The target was the PRD domain of the anthrax toxin expression trans-acting positive regulator from Bacillus anthracis.

Target sequence: SYKKTIMPLAKEITKGIEHKLQLGINYDESFLTYVVLIIKKALDKNFIQYYNYNIKFIRHIKQRHPNTFNTIQECISNLNYTVYSHFDCYEISLLTMHFETQRMLFKNN

Starting nanobody, numbered sequentially along the chain: ELQLVESGGGLVQAGGSLTVSCAASGRTSSIRSMGWSRQAPGKERELVAGIIRDGRTDYADTVKGRFTISRDNAKNTLYLQMNSLKPEDTAMYYCAALAWDDDLGTTRYWGQGTQVTVSG

The predicted pose of the binder on its target:
């Protein structure tokens, strides 16, 4: 299934982002499963229509978490083209929110 | 604004070769990666080849060994050299760039496409 094919990539992306952000939090299987879903969404998307619906969300996330957003953007840009070309500011925004949500949950525990 | 214009498409016999080009203009210093995708009639657009900022390239399995992507940074031009062409390569070929936008971050830009037709 796509999960088996994509899980190593999800782990690589998560490890690279954690290395740069140094959040020091636990990235369990449920966290990684959502990263897999973001990657699959990127690989499956119809490039034209998706962008126009999400501009307000993207601006909000970038404004609220600029350091996390920029770090994730840089990490993704170092991947090969077949992965990087699927990720734009929308997927970077989803990853940003996912990492920031995990940081908040871990901090409160 | 970043603009991408493809050229070089045309009709070619099976087994032949063709080079398509993509000229980038405008905010070209913001480009992080460029690539080619193609769309055949009735099919979804698919990735063909790409090149990232450090020069690493990547290819779809269906074209590996036959197609070569390259970039001339001085001319801001992306090339796709297509050899050993097959009728299955018939498609509209689109240039794409991923560039940083100050407002939105990583944003994808597309050209208008150039038609490649391989007759057998």
């Amino acid at each position: 299934s796509y999960k088996k094919t994509i899980m190593p990539l999800a782990k690589e992306i998560t490890k690279g982002i954690e290395h740069k952000l140094q959040l020091g939090i636990n990235y369990d299987e449920s966290f990684l499963t959502y990263v897999v879903l973001i990657i699959k969404k990127a690989l499956d998307k119809n490039f034209i229509q998706y962008y126009n619906y999400n501009i307000k969300f993207i601006r909000h996330i970038k404004q609220r978490h600029p350091n996390t957003f920029n770090t994730i953007q840089e990490c993704i840009s170092n991947l090969n083209y077949t992965v990087y070309s699927h990720f734009d500011c929308y997927e970077i925004s989803l990853l940003t929110m996912h990492f920031e949500t995990q940081r908040m949950l871990f901090k409160n525990n | 604004e970043l603009q991408l214009v493809e050229s070089g498409g045309g009709l070619v016999q099976a087994g032949g070769s063709l080079t398509v080009s993509c000229a980038a203009s405008g905010r070209t210093s913001s480009i992080r990666s460029m690539g080619w995708s193609r769309q055949a009639p009735g099919k979804e657009r698919e990735l063909v080849a790409g090149i990232i900022r450090d020069g690493r390239t990547d290819y779809a399995d269906t074209v590996k060994g036959r197609f070569t992507i390259s970039r001339d940074n001085a001319k801001n031009t992306l090339y796709l050299q297509m050899n050993s062409l097959k009728p299955e390569d018939t498609a509209m070929y689109y240039c794409a760039a991923l560039a940083w936008d100050d407002d939105l971050g990583t944003t994808r830009y597309w050209g208008q496409g150039t038609q490649v037709t391989v007759s057998g």

All structures and binding effects described here were predicted by computer, and none was measured.

The first candidate, R32Q+T106N, came out behind the starting design in the prediction. In the binder's CDR1 loop, R32 had rested against target Y84, which glutamine hardly reached. In CDR3, T106 had hydrogen-bonded to target Q73 and the backbone of C89, and asparagine traded these bonds for one to Y84. Either loss could have mattered. The starting design remained the baseline, the best design so far.

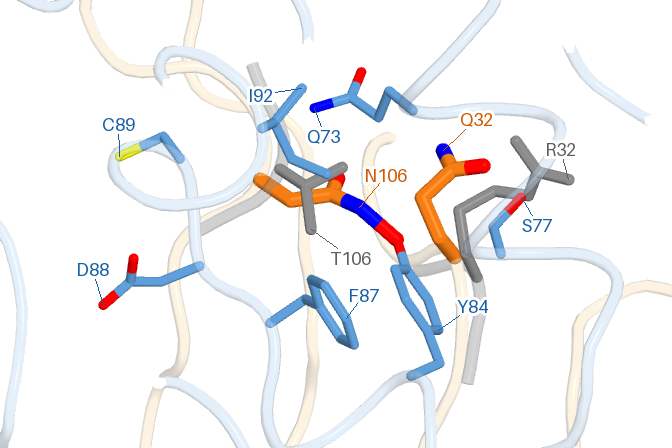
R32Q+T106N near target Q73, Y84 and C89, with old side chains in gray, new ones in orange and target residues in blue. The close-ups each come from a single predicted structure, whose polar contacts are dashed; the discussion ignores those that don't recur across predictions.

With S33F+L104D, computed binding went down sharply. Binder S33 had sat against target Y81 and Y84, and binder L104 against target Y51. The candidate could not be placed reliably, so its contacts were unknown. Phenylalanine may have crowded the tyrosines, or aspartate may have put a charge where a nonpolar group fitted better.

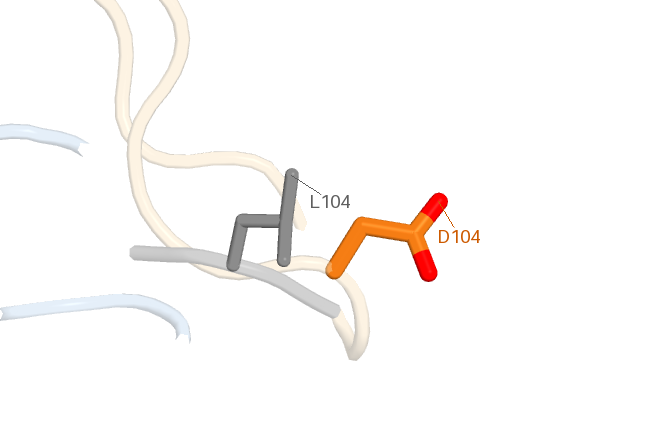
L104D, with the old binder laid onto the new pose and no target residue near enough to draw.

I51L, in CDR2, was predicted to diminish binding greatly. Binder I51 had only grazed target Y81, and the leucine version had no dependable pose, so contacts did not explain the drop. Isoleucine branches closer to the backbone than leucine, and that shape may have supported the loop.

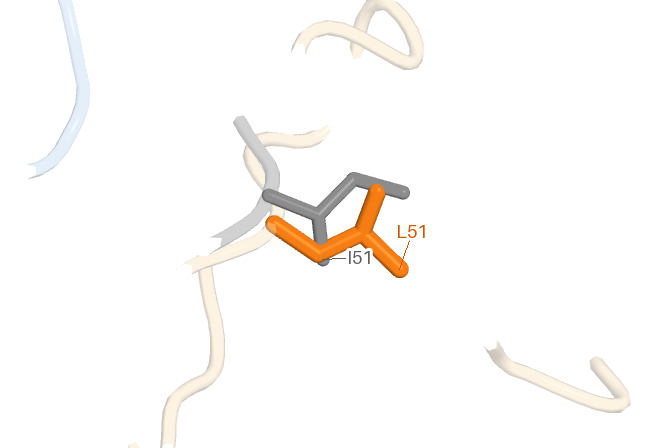
I51L, with no target residue close enough to show.

D58G+R108Y came out far behind in the prediction. Binder D58 had hydrogen-bonded to target T82, while binder R108 had formed a salt bridge with target D88 and a hydrogen bond to the backbone of S85. Glycine has no side chain to bond with and tyrosine has no positive charge, so either swap might explain why no convincing complex emerged.

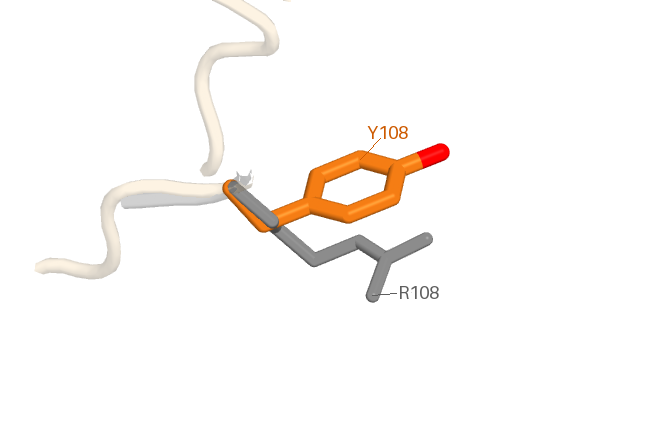
R108Y, with the old binder overlaid on the new pose and no target residue in range.

T107R was predicted to boost binding slightly. Binder T107 had leaned on target Y51, whereas arginine merely brushed target C89. The contacts of binder R45 with target F47 and binder T106 with target Q73 also loosened, so the interface offered no clear reason for the gain. The swap was carried into the baseline.

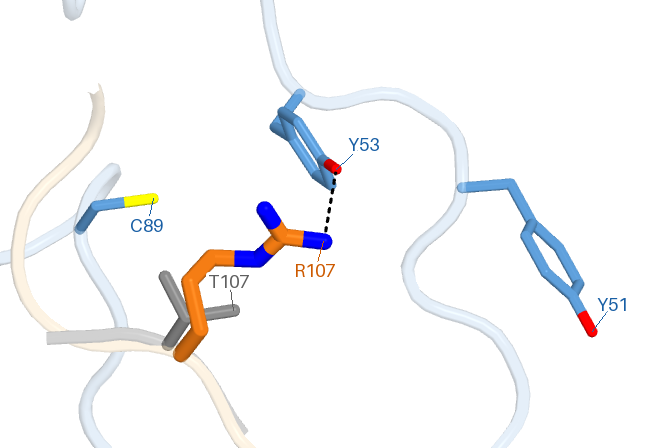
T107R beside target Y51, Y53 and C89.

T106N, tried alone on this baseline, sent computed binding far down. Threonine had bonded to target Q73 and C89 while nestling against Y84 and D88, and with asparagine the binder's placement became uncertain. Threonine's compact, branched shape probably suited the site as the loop was then arranged.

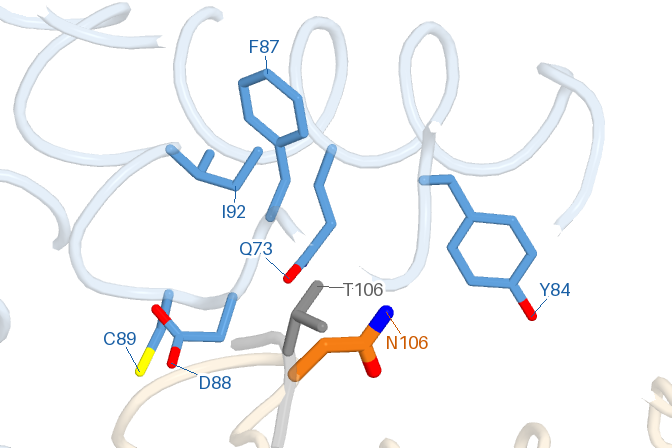
T106N among target Q73, Y84, D88 and C89.

S29F+D103E left computed binding about level. Binder position 29 made no lasting target contact with either side chain, and glutamate at 103 preserved aspartate's salt bridge to target R59. With the charge conserved, and gains and losses elsewhere perhaps cancelling, little changed overall. Neither swap was kept.

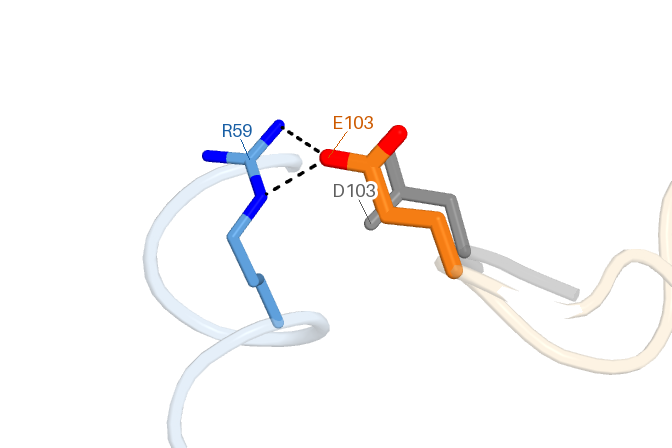
D103E next to target R59.

Computed binding went down with G35L. Binder G35 had scarcely met target Y81. Leucine reached target H86, but the pose shifted, and binder R32 lost its contact with target Y84 while binder S33 lost both Y81 and Y84. The added bulk seemed to lever CDR1 away from these tyrosines, costing more than the new contacts returned.

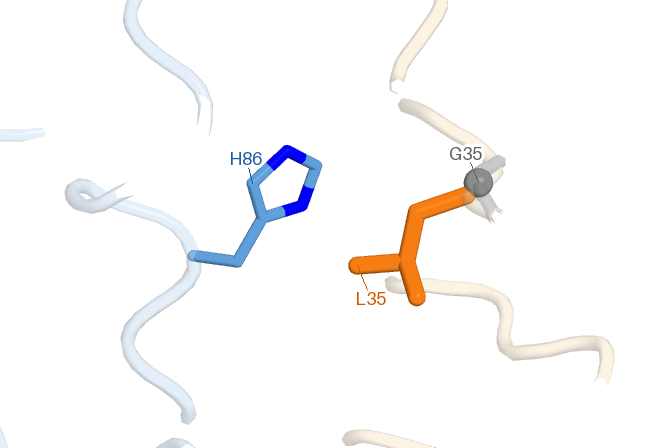
G35L near target H86, with the old binder laid onto the new pose.

The pair D103E+T106N fell far behind the baseline in the prediction. Binder E103 kept the salt bridge to target R59, and binder N106 kept its backbone bonds to target Q73 and C89 but lacked threonine's side-chain bond to Q73. Farther off, binder R32 parted from target Y84, and binder R56 from target N78. Given the earlier candidates, T106N was the likelier cause.

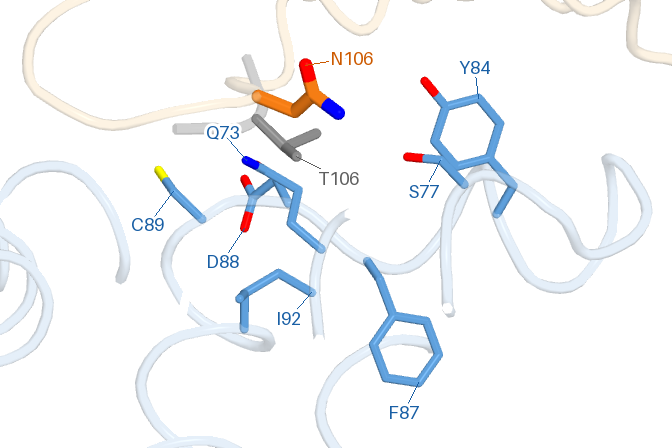
T106N with target Q73, S77, Y84 and C89 around it.

R32Y+T106N was predicted to diminish binding severely. Both original residues had touched target Y84, and the candidate gave no trustworthy pose. Because T106N alone had already done similar damage on this baseline, the result said little about tyrosine at binder position 32.

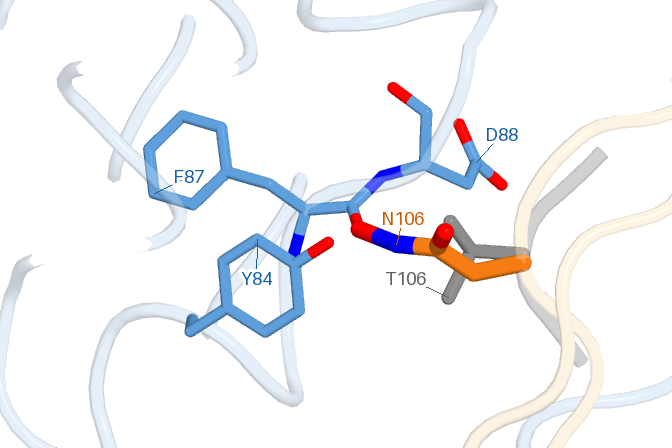
T106N near target Y84, F87 and D88, with the old binder superimposed on the new pose.

With L98M+L104F, computed binding went up slightly. Methionine at binder position 98 kept leucine's contacts with target Y84 and S85. At 104, leucine had touched target I58, whereas the larger phenylalanine lay against I55, R59 and C89. Binder W100 gained a hydrogen bond to target Y84, although binder D103 lost its salt bridge to target R59. Better nonpolar packing may have outweighed that loss, but this comparison could not separate the swaps. Both joined T107R in the baseline.

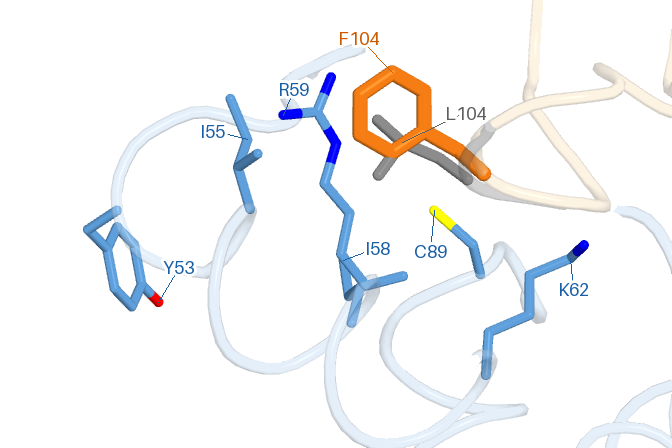
L104F among target I55, I58, R59 and C89.

M98L+D103E+F104L came out behind in the prediction. It undid both recent swaps and lengthened the acid at binder position 103, which restored the salt bridge to target R59. Binder L98 still met target Y84 and S85, and binder L104 met target I55 and I58, but binder T106 lost its packing against target Q73 and Y84. The salt bridge was apparently too little to offset the reversions.

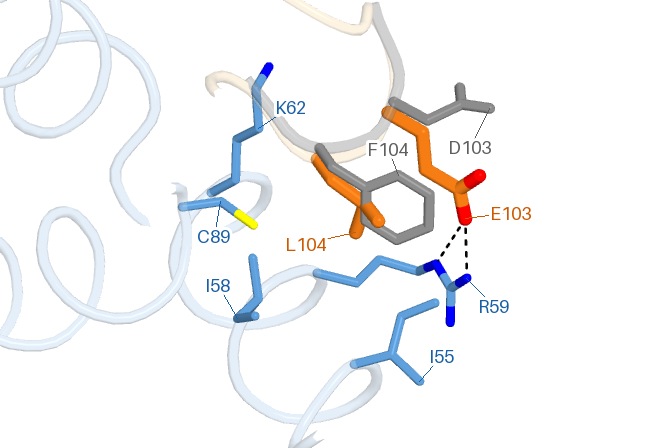
D103E+F104L near target I55, I58, R59 and K62.

T106N, now made on the baseline containing M98 and F104, left predicted binding essentially unchanged. Asparagine kept the backbone bonds to target Q73 and C89, and its amide replaced the side-chain bond to Q73 with bonds to Y84 and the backbone of F87. The swap was not retained, but its earlier penalty had vanished, suggesting that the altered CDR3 positioned the amide better.

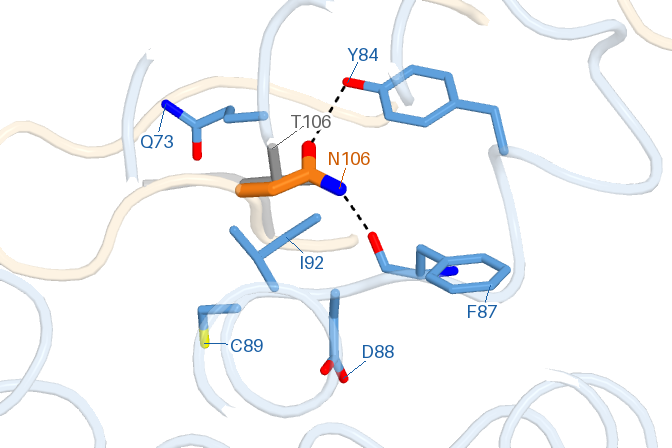
T106N surrounded by target Q73, Y84, F87 and C89.

R108S drove computed binding steeply down. In this baseline, binder R108 had stretched along target F47 and hydrogen-bonded to the backbone of S85, despite lying near the like charge of target K45. The serine version had no reliable placement. Serine was probably too short to span those contacts, and any relief from repulsion did not compensate.

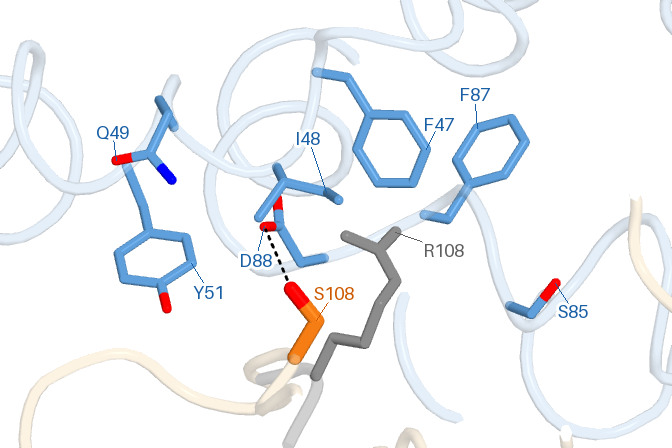
R108S near target F47, Q49, S85 and D88.

D103E+F104L+T106N came out ahead in the prediction and became the baseline. Binder D103 had only skimmed target K62, but the longer E103 lay along target R59 and formed a salt bridge with it. Binder L104 gave up phenylalanine's contact with R59 and settled against target I55, I58 and C89. Binder N106 again bonded to target Y84 and the backbone of F87, and also touched I92.

No single swap could take the credit. However, this candidate differed from the earlier D103E+T106N candidate only in having methionine instead of leucine at binder position 98, so M98 mattered greatly in this combination. Its flexible side chain may have let it share target Y84 more comfortably with N106.

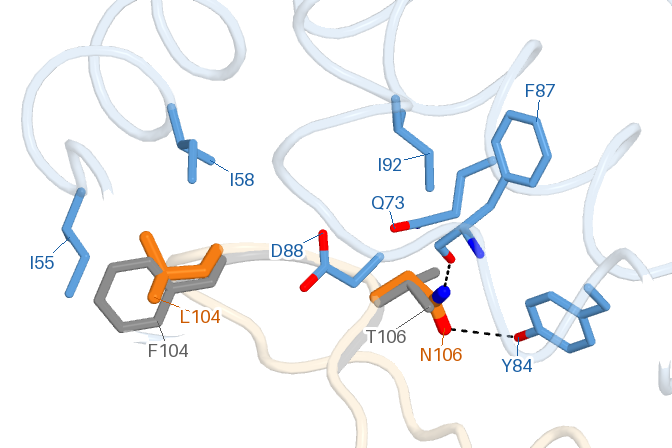
F104L+T106N with target I55, I58, Q73, Y84, F87 and I92.

G50Y+N106L+R108W was predicted to diminish binding by a wide margin. Binder G50 had been at the edge of target Y81, perhaps with no room for a ring. Leucine at 106 could not reproduce the amide's bonds to target Y84 and F87, and tryptophan replaced the arginine that had reached target F47 and S85. With no credible pose, the blame could not be divided.

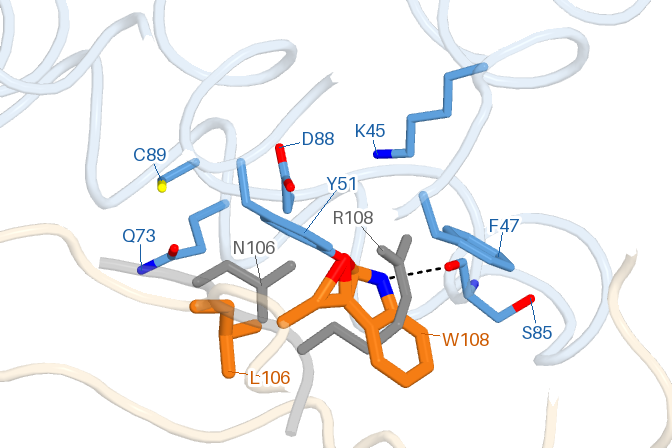
N106L+R108W near target F47, Y51, Q73, S85 and C89.

The best design overall was therefore L98M+D103E+T106N+T107R. It came out far ahead of the start in predicted binding, with an interface modelled at moderate confidence.

Its sequence: ELQLVESGGGLVQAGGSLTVSCAASGRTSSIRSMGWSRQAPGKERELVAGIIRDGRTDYADTVKGRFTISRDNAKNTLYLQMNSLKPEDTAMYYCAAMAWDDELGNRRYWGQGTQVTVSG

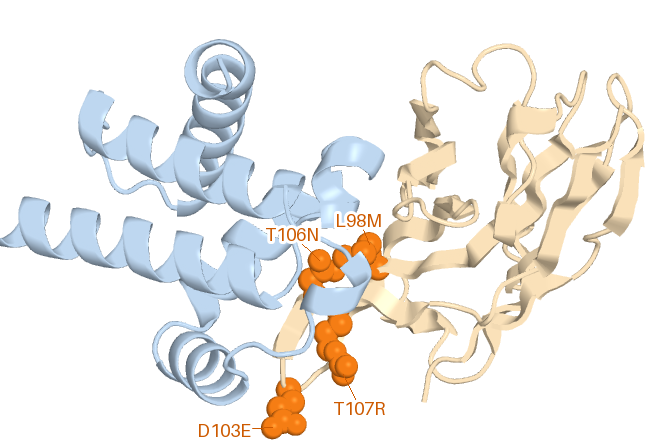
The whole final complex, with the target in pale blue, the binder in pale orange and side chains that differ from the start as orange spheres.

Taken together, the predictions favored a binder that covered target Y81 and Y84, using R32, S33, L47, I52 and M98, while binder D58 hydrogen-bonded to target T82. In CDR3 they favored an acid at 103 long enough to reach target R59, a nonpolar side chain at 104 near target I55 and I58, and arginine at 108 spanning target F47 and S85. Arginine at 107 helped slightly, for no evident reason. Binder position 106 did best with a small polar side chain and its backbone bonded to target Q73 and C89: threonine served with either residue at 98, but asparagine held up only alongside M98.

The predictions disfavored leucine at binder positions 35 and 51, serine at 108, and N106 paired with L98. Aromatic rings at 33, 50 or 108, glycine at 58, aspartate at 104 and leucine at 106 appeared only in losing combinations, so the case against each was less certain.